The target is heme-binding protein 1 from Xenopus laevis.

Target sequence: MFGMIKNSLLGGVENNEGKLVSKGEKDGVAFEEREYEGGKFISTEVSGKPFDEASKEGVLRLLKYVGGSNNKSAGMGMTSPVIINSYPSENDTLQPNVKVLLRIPSQYQADPPVPTDNTIQIEDRESVTLYSTQFGGYAKEADYVSHAAKLRSCLGPDISYHSDYYMCCGYDPPMKPYGRRNEVWFIKNN

Starting binder sequence: MTQEQIEAMVDMALHYLFMFYEPGKTIEGQLNEVARKFTEGWSEEDKKRLKKLFFESYEEIMAQ

A model of the two together, with the target as the first chain:
């Protein structure tokens, strides 16, 4: 079995969920505040498609980069989570455009391979504080919208965070067919 | 393409399959769809190489 084992042996999945600052719970909904270290990411924007379809297309592009679609033809280790910037719309939906991001593995941070796909960018992102809530199962647009609403309710009006977008995150490693981990991240305002 | 390049893309195809698989569809159909996505623009020889290794890797994983 080369694929799953080789991926684990060649670097495995690097988890970048951030450092826990505090935990909270309100009305049965648990949430966390985390500090998330800045660094280099690959990103790609997909528009003109429903959120679920746009997300799949973006993830596909970034996985091809990690698999060798770069100037060094380098297969790289994966990072988690896959991050999807989503943009709220009217009627409890998400806009038909996303930005999908993957953190570049730590060993490549200083000099990451250059994408050969011109829809992919390397971004330097600043450290942020975020608020998160976790849920399981297969996540589609409605699930993210629902959990974003729960997180919004938990944080209340006194906590300041960006309301024009939030992040949809998936953590699923290939060796865990059960126990799927999804999160919604709100980014704290300065 | 080198064998190492093919293997790296099979790993990513497996990651994609596990993230987005649909239990109500046939496994063969989904494997074919994912293989096609990850080989878009490749030579027919390299497409066959990836598909063969991808299917074998999936079956090996599921046999455990």
């Amino acid at each position: 079995m080369f694929g799953m084992i080789k991926n684990s042996l060649l670097g495995g999945v690097e988890n970048n969920e951030g450092k826990l600052v505090s935990k909270g719970e309100k009305d049965g909904v648990a949430f966390e505040e985390r500090e998330y270290e800045g660094g280099k990411f690959i990103s790609t924007e997909v528009s003109g498609k429903p959120f679920d379809e746009a997300s799949k297309e973006g993830v596909l592009r970034l996985l091809k980069y990690v698999g060798g679609s770069n100037n060094k033809s380098a297969g790289m280790g994966m990072t988690s989570p896959v991050i999807i910037n989503s943009y709220p719309s009217e009627n409890d939906t998400l806009q038909p455009n996303v930005k999908v991001l993957l953190r570049i593995p730590s060993q490549y941070q200083a000099d990451p391979p250059v994408p050969t796909d011109n829809t992919i960018q390397i971004e330097d992102r600043e450290s942020v504080t975020l608020y998160s809530t976790q849920f399981g199962g297969y996540a589609k647009e409605a699930d993210y919208v629902s959990h974003a609403a729960k997180l919004r309710s938990c944080l209340g009006p006194d906590i300041s965070y960006h309301s024009d977008y939030y992040m949809c995150c998936g953590y699923d490693p290939p060796m865990k067919p059960y126990g799927r981990r999804n999160e919604v991240w709100f980014i704290k305002n300065n | 393409m080198t064998q190492e390049q093919i293997e790296a893309m099979v790993d990513m195809a497996l990651h994609y399959l596990f993230m987005f698989y649909e239990p109500g569809k046939t496994i063969e159909g989904q494997l074919n769809e994912v293989a096609r996505k990850f080989t878009e623009g490749w030579s027919e020889e390299d497409k066959k190489r990836l598909k063969k290794l991808f299917f074998e890797s999936y079956e090996e994983i599921m046999a455990q």

All structures and effects described here come from computational predictions, not from measurements.

The first mutant makes two changes to the binder, E22D and L53S. E22 sits in a loop and only grazes the target's K56, while L53, in helix 3, rests against the target's F2. The predicted effect is strongly negative, and the starting design stays. No reliable binding pose emerges, so there are no new contacts to inspect. A small, polar serine may take away hydrophobic packing that supports the interface or the binder's own fold, but its effect cannot be separated from that of E22D.

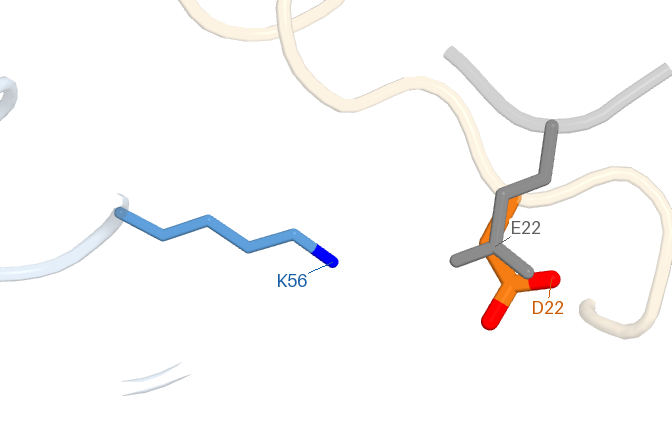
E22D beside target K56, with the old side chain in gray, the new one in orange and the target residue in blue. Each close-up shows one of several predicted models, with close polar atoms joined by dashes; a bond that most other predictions lack is treated as absent in the text.

Next come H15T and F20E, both in helix 1. H15 lies against the target's M78 and P174, and F20 against its K56 and V59. This mutant is expected to be a weaker binder than the starting design and is dropped. The binder adopts a different pose, with T15 against target L60 and E20 lacking a steady partner. Giving up two rings for a short side chain and a charged one probably removes packing that held the helix in place.

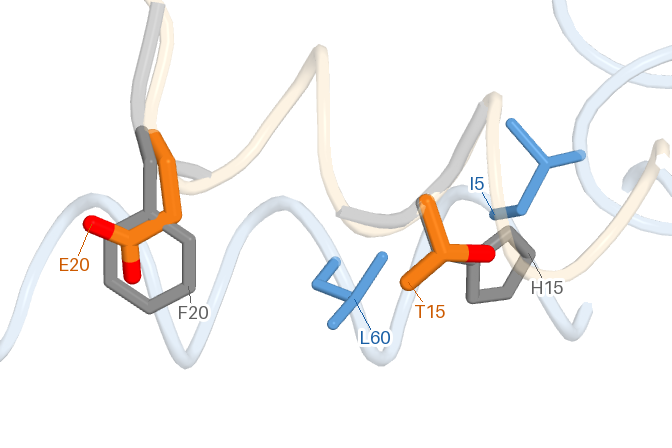
H15T and F20E with target I5 and L60, the old binder laid onto the new pose.

M9W is tried together with Q30H. M9, in helix 1, touches the target's K64 and G67, while Q30, in helix 2, has no lasting contact with the target. The pair is computed to be highly favorable and becomes the best design so far. W9 keeps the old contacts, reaches target G68 and hydrogen bonds to the backbone of target G67. Glycines leave the backbone exposed, which can suit a flat ring with an NH donor. The pose also shifts, bringing a hydrogen bond between binder H15 and target D172. H30 makes no steady contact but could act through the fold, so neither change can claim the gain alone.

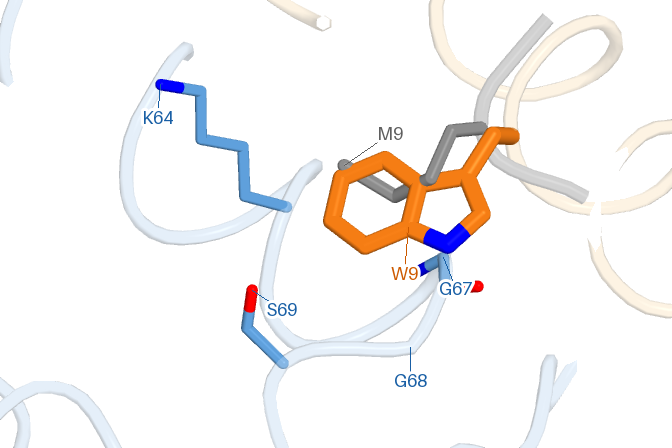
M9W with target K64, G67, G68 and S69.

On this new background, D11Y replaces a helix 1 aspartate that touches target L9, and I61D replaces a helix 3 isoleucine that brushes target L9, M175 and K176. The changes are predicted to destabilize the complex and are not kept. Y11 nevertheless reaches the target's F2, K6 and L10 and hydrogen bonds to its G11 backbone, while D61 meets target M175. A charge in these largely hydrophobic surroundings may be costly, or the tyrosine may displace the target's N-terminal segment.

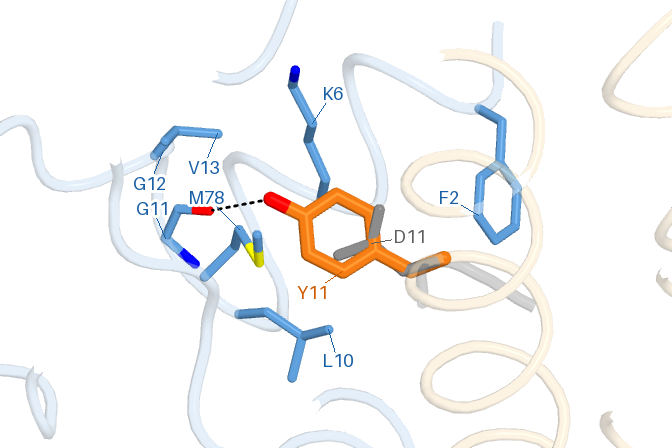
D11Y among target F2, K6, L10, G11 and their neighbors.

Another mutant lengthens that same aspartate beside target L9 with D11E, and adds Y58F at a helix 3 position with no steady target contact. The predicted effect is about neutral, so the best design so far stands. E11 still touches target L9, and it forms a salt bridge with target K6 and a hydrogen bond with target S8. Such polar contacts compete with water, which may be why they bring no clear benefit.

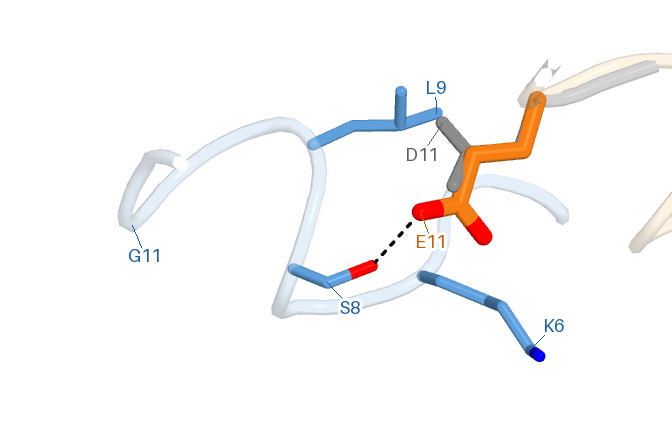
D11E with target K6, S8, L9 and G11.

D11E is then paired with K37L. In helix 2, K37 lies against target L60 and uses its backbone to hydrogen bond to target K64. Predicted binding hardly moves, and the pair is set aside. E11 again bonds to target S8, and L37 preserves both of the lysine's interactions. That makes chemical sense, since neither nonpolar packing nor a backbone hydrogen bond needs a charged tip.

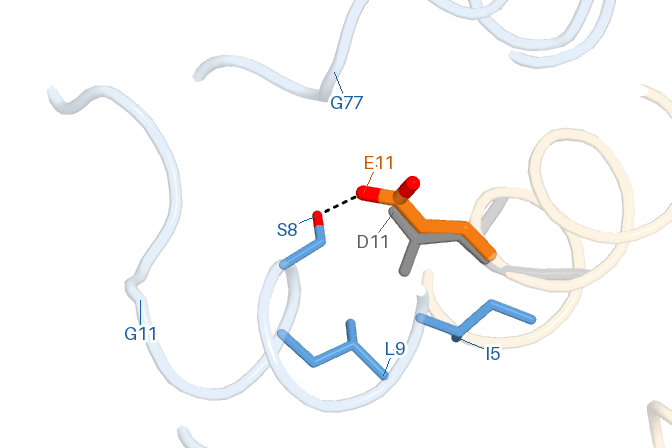
D11E with target I5, S8, L9, G11 and G77.

W9M restores the original methionine in place of the tryptophan that covers target K64, G67 and G68. With it, I61V trims the side chain that brushes target L9, M175 and K176. The mutant is expected to bind about as well as the best design so far, which is retained. M9 touches target G67 and G68 without the hydrogen bond, and V61 remains at the fringe. Tryptophan therefore seems dispensable here, which cautions against crediting the earlier gain to its hydrogen bond.

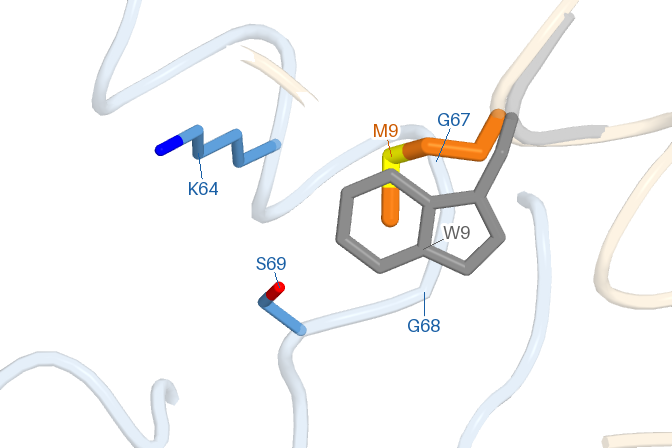
W9M beside target K64, G67, G68 and S69.

Two helix 1 changes follow, E7V and Y16W. E7 touches target L9, and Y16 sits on a hydrophobic patch formed by target V59, L60 and L63. The result is computed to be unfavorable, and both are discarded. V7 meets target I5 and L9, while W16 keeps the patch and adds a hydrogen bond to the backbone of target K56. Elsewhere, binder Q5 and H15 lose their hydrogen bonds to target S73 and D172. The larger ring may nudge the helix away from its other partners.

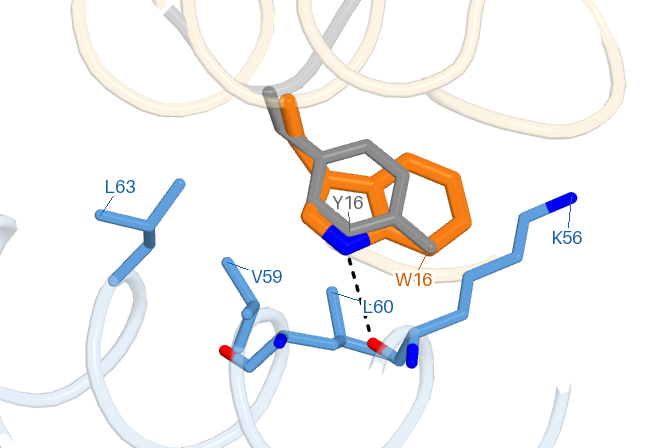
Y16W against target K56, V59, L60 and L63.

M12I and F18Q also lie in helix 1. M12 nestles among target L63, V66, G67 and M78, while F18 touches the target loop at M175, K176 and P177 and bonds through its backbone to target R180. The computed effect is negligible, and neither change is carried forward. I12 keeps the methionine's partners. Q18 lies along target P173 to M175, retains the R180 bond and adds hydrogen bonds to the backbone of target P174 and K176, which may make up for the missing ring.

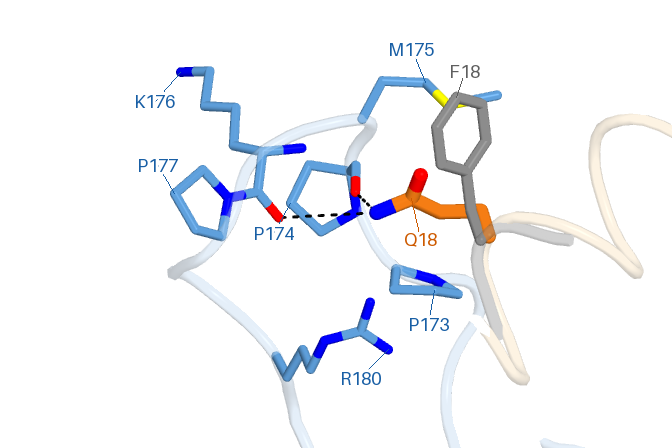
F18Q with target residues P173 to P177 and R180.

The next mutant alters both ends of helix 1 with Q5S and F20L. Q5 hydrogen bonds to the backbone of target S73, and F20 leans on target K56 and V59. Here the predicted effect is negative, so the best design so far is unchanged. S5 scarcely reaches target S73, and L20 holds on to target K56 but loses V59. Both replacements probably have too little reach, although either could account for most of the loss.

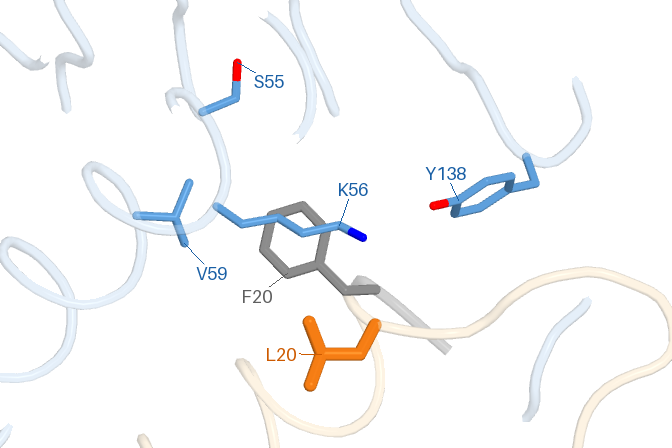
F20L with target S55, K56, V59 and Y138.

H15Y, Y16D, M19W and E56Y arrive together. In helix 1, H15 touches target M78 and bonds to D172, Y16 covers target V59, L60 and L63, and M19 meets target V59 and V82. E56, in helix 3, has no steady partner on the target. This set is predicted to destabilize the complex severely and is rejected. The binder can no longer be placed with confidence. An aspartate facing the hydrophobic patch is a plausible cause, as is crowding from the larger rings at binder positions 15 and 19.

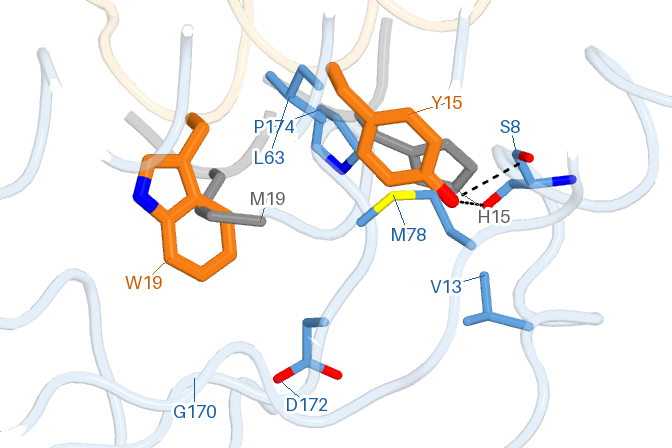
H15Y and M19W with target residues including L63, M78, D172 and P174.

V10M changes a helix 1 residue with no regular target contact, and F18Y adds a hydroxyl to the ring that lies against target M175, K176 and P177. Binding is expected to stay much the same, and the changes are left behind. M10 reaches target M4, while Y18 touches target L9 and K176 and keeps its backbone bond to R180. Taken with the glutamine variant, this suggests that binder position 18 is tolerant, perhaps because part of its contribution comes from the backbone.

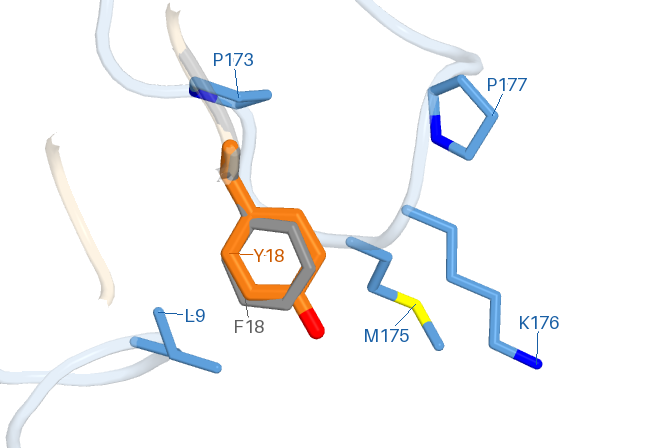
F18Y with target L9, P173, M175, K176 and P177.

K37L returns, now with W42F in a loop and K48E and L50F in helix 3. Of the old residues, only K37 steadily contacts the target, at L60 and K64. The predicted effect is slightly positive, and all four changes enter the best design so far. L37 keeps the same contacts, and the other three still have none that persist. Elsewhere, binder E40 gains a salt bridge with target K64, and binder L53 meets target I5. Since K37L made no difference alongside D11E, the small gain may reflect an adjustment of the binder's fold by the combination.

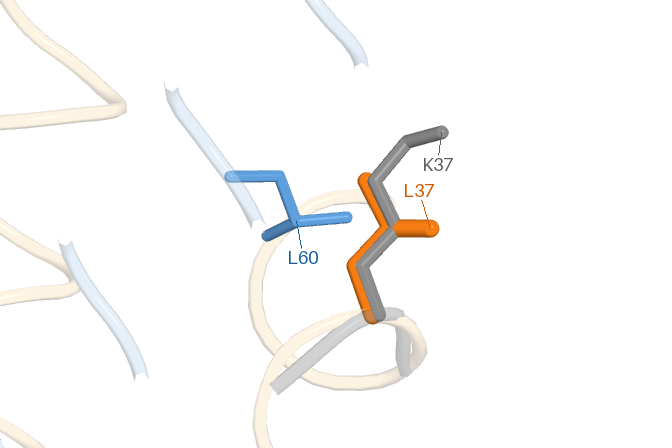
K37L next to target L60.

From there, a mutant combines W9M, G24D, E40D and Y58F. W9 spans target K64 and G67 to S69, and the loop residue E40 pairs with target K64. Neither G24, in another loop, nor Y58 has a steady target contact. The complex is predicted to be about as stable as before, and nothing is adopted. M9 touches the same residues as the tryptophan, whereas the shorter D40 only grazes target K64. The salt bridge thus appears not to be essential.

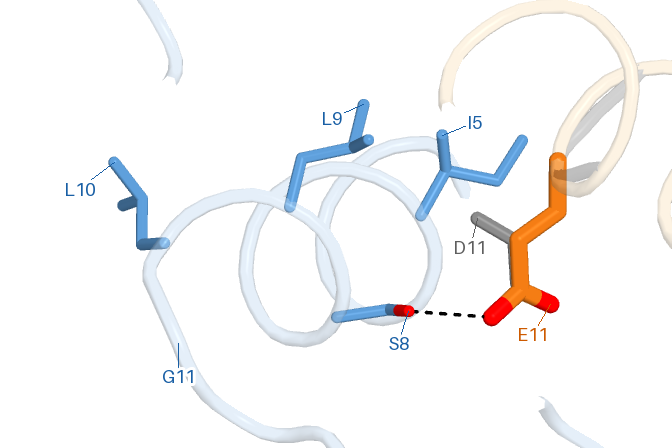
W9M with target K64, G67, G68 and S69.

Correction of order: that mutant and its illustration belong after the D11E and G24D pair, made on the same background. D11 touches target L9, and the loop residue G24 has no steady target partner. The pair is computed to be roughly neutral and is not kept. E11 and binder H15 both hydrogen bond to target S8, but the bonds from binder Q5 to target S73 and from H15 to target D172 disappear. One set of polar contacts seems simply to replace another.

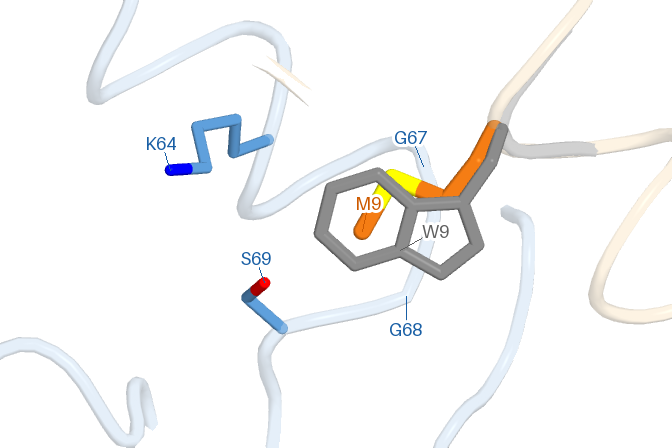
A close-up of the changed binder side chain and the neighboring target residues.

Q5D, M12V, Y16I and E40D each alter a contact residue. Q5 bonds to the backbone of target S73, M12 sits among target L63, V66, G67 and M78, Y16 covers target V59, L60 and L63, and E40 pairs with target K64. The mutant is expected to be a far weaker binder and is discarded. It yields no dependable pose. Valine and isoleucine are smaller than the residues they replace and branch close to the backbone, so they may leave the hydrophobic center poorly filled, though the two aspartates could contribute too.

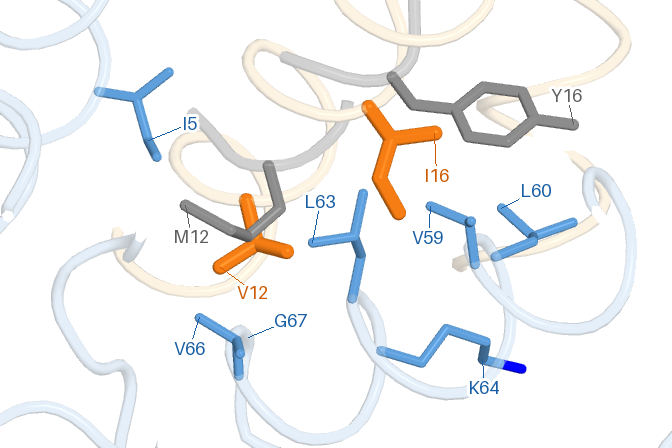
M12V and Y16I with target residues including V59, L60, L63, V66 and G67.

D11E is now combined with I27T. D11 rests against target L9, and I27 is a loop residue without a lasting target contact. The pair is computed to be slightly favorable and is kept. E11 lies against target S8 and hydrogen bonds to it, as does binder H15, while binder M12 gains contact with target G77. D11E was neutral in its other pairings, so I27T or the combination may be responsible. T27 makes no steady contact, and the interface does not settle the question.

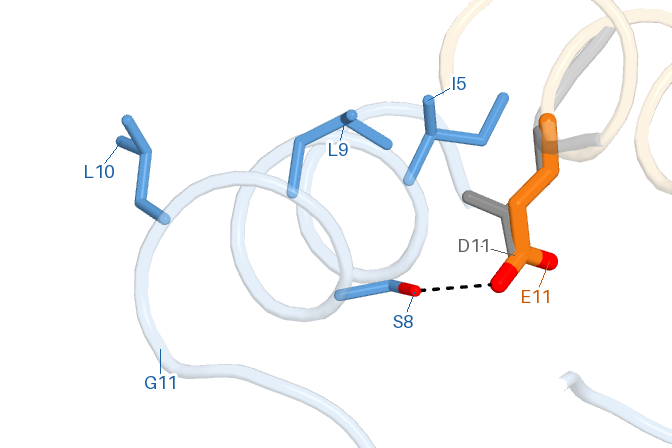
D11E with target I5, S8, L9, L10 and G11.

This is the best design overall, carrying M9W, D11E, I27T, Q30H, K37L, W42F, K48E and L50F. Its interface is modelled with confidence, and it is expected to be a much stronger binder than the starting design.

Final binder sequence: MTQEQIEAWVEMALHYLFMFYEPGKTTEGHLNEVARLFTEGFSEEDKERFKKLFFESYEEIMAQ

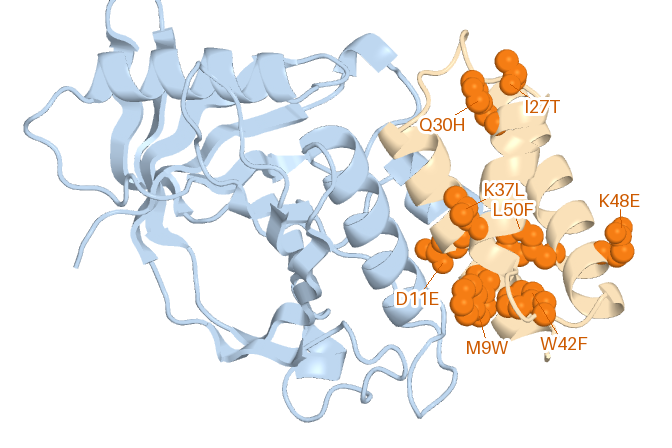
The whole final complex, with the target in pale blue, the binder in pale orange and side chains that differ from the start as orange spheres.

The predictions favor a binder that lays hydrophobic side chains along the target helix from K56 to G67. Binder M12, Y16, M19 and F20 form that face, supported by L37 and F38. Isoleucine is tolerated at position 12, and either tryptophan or methionine suits position 9, over the target's glycines. Around this center, the favored design has polar side chains long enough to reach their partners: Q5 to target S73, E11 to target S8, and H15 to target S8 and D172. Binder position 18 accepts phenylalanine, tyrosine or glutamine.

The predictions argue for keeping Y16 and F20, since every mutant that replaces either fares worse, although always alongside other changes. They also argue against putting acidic or small polar residues on hydrophobic contacts, as at binder positions 16, 20, 53 and 61, and against adding bulk merely to touch more of the target.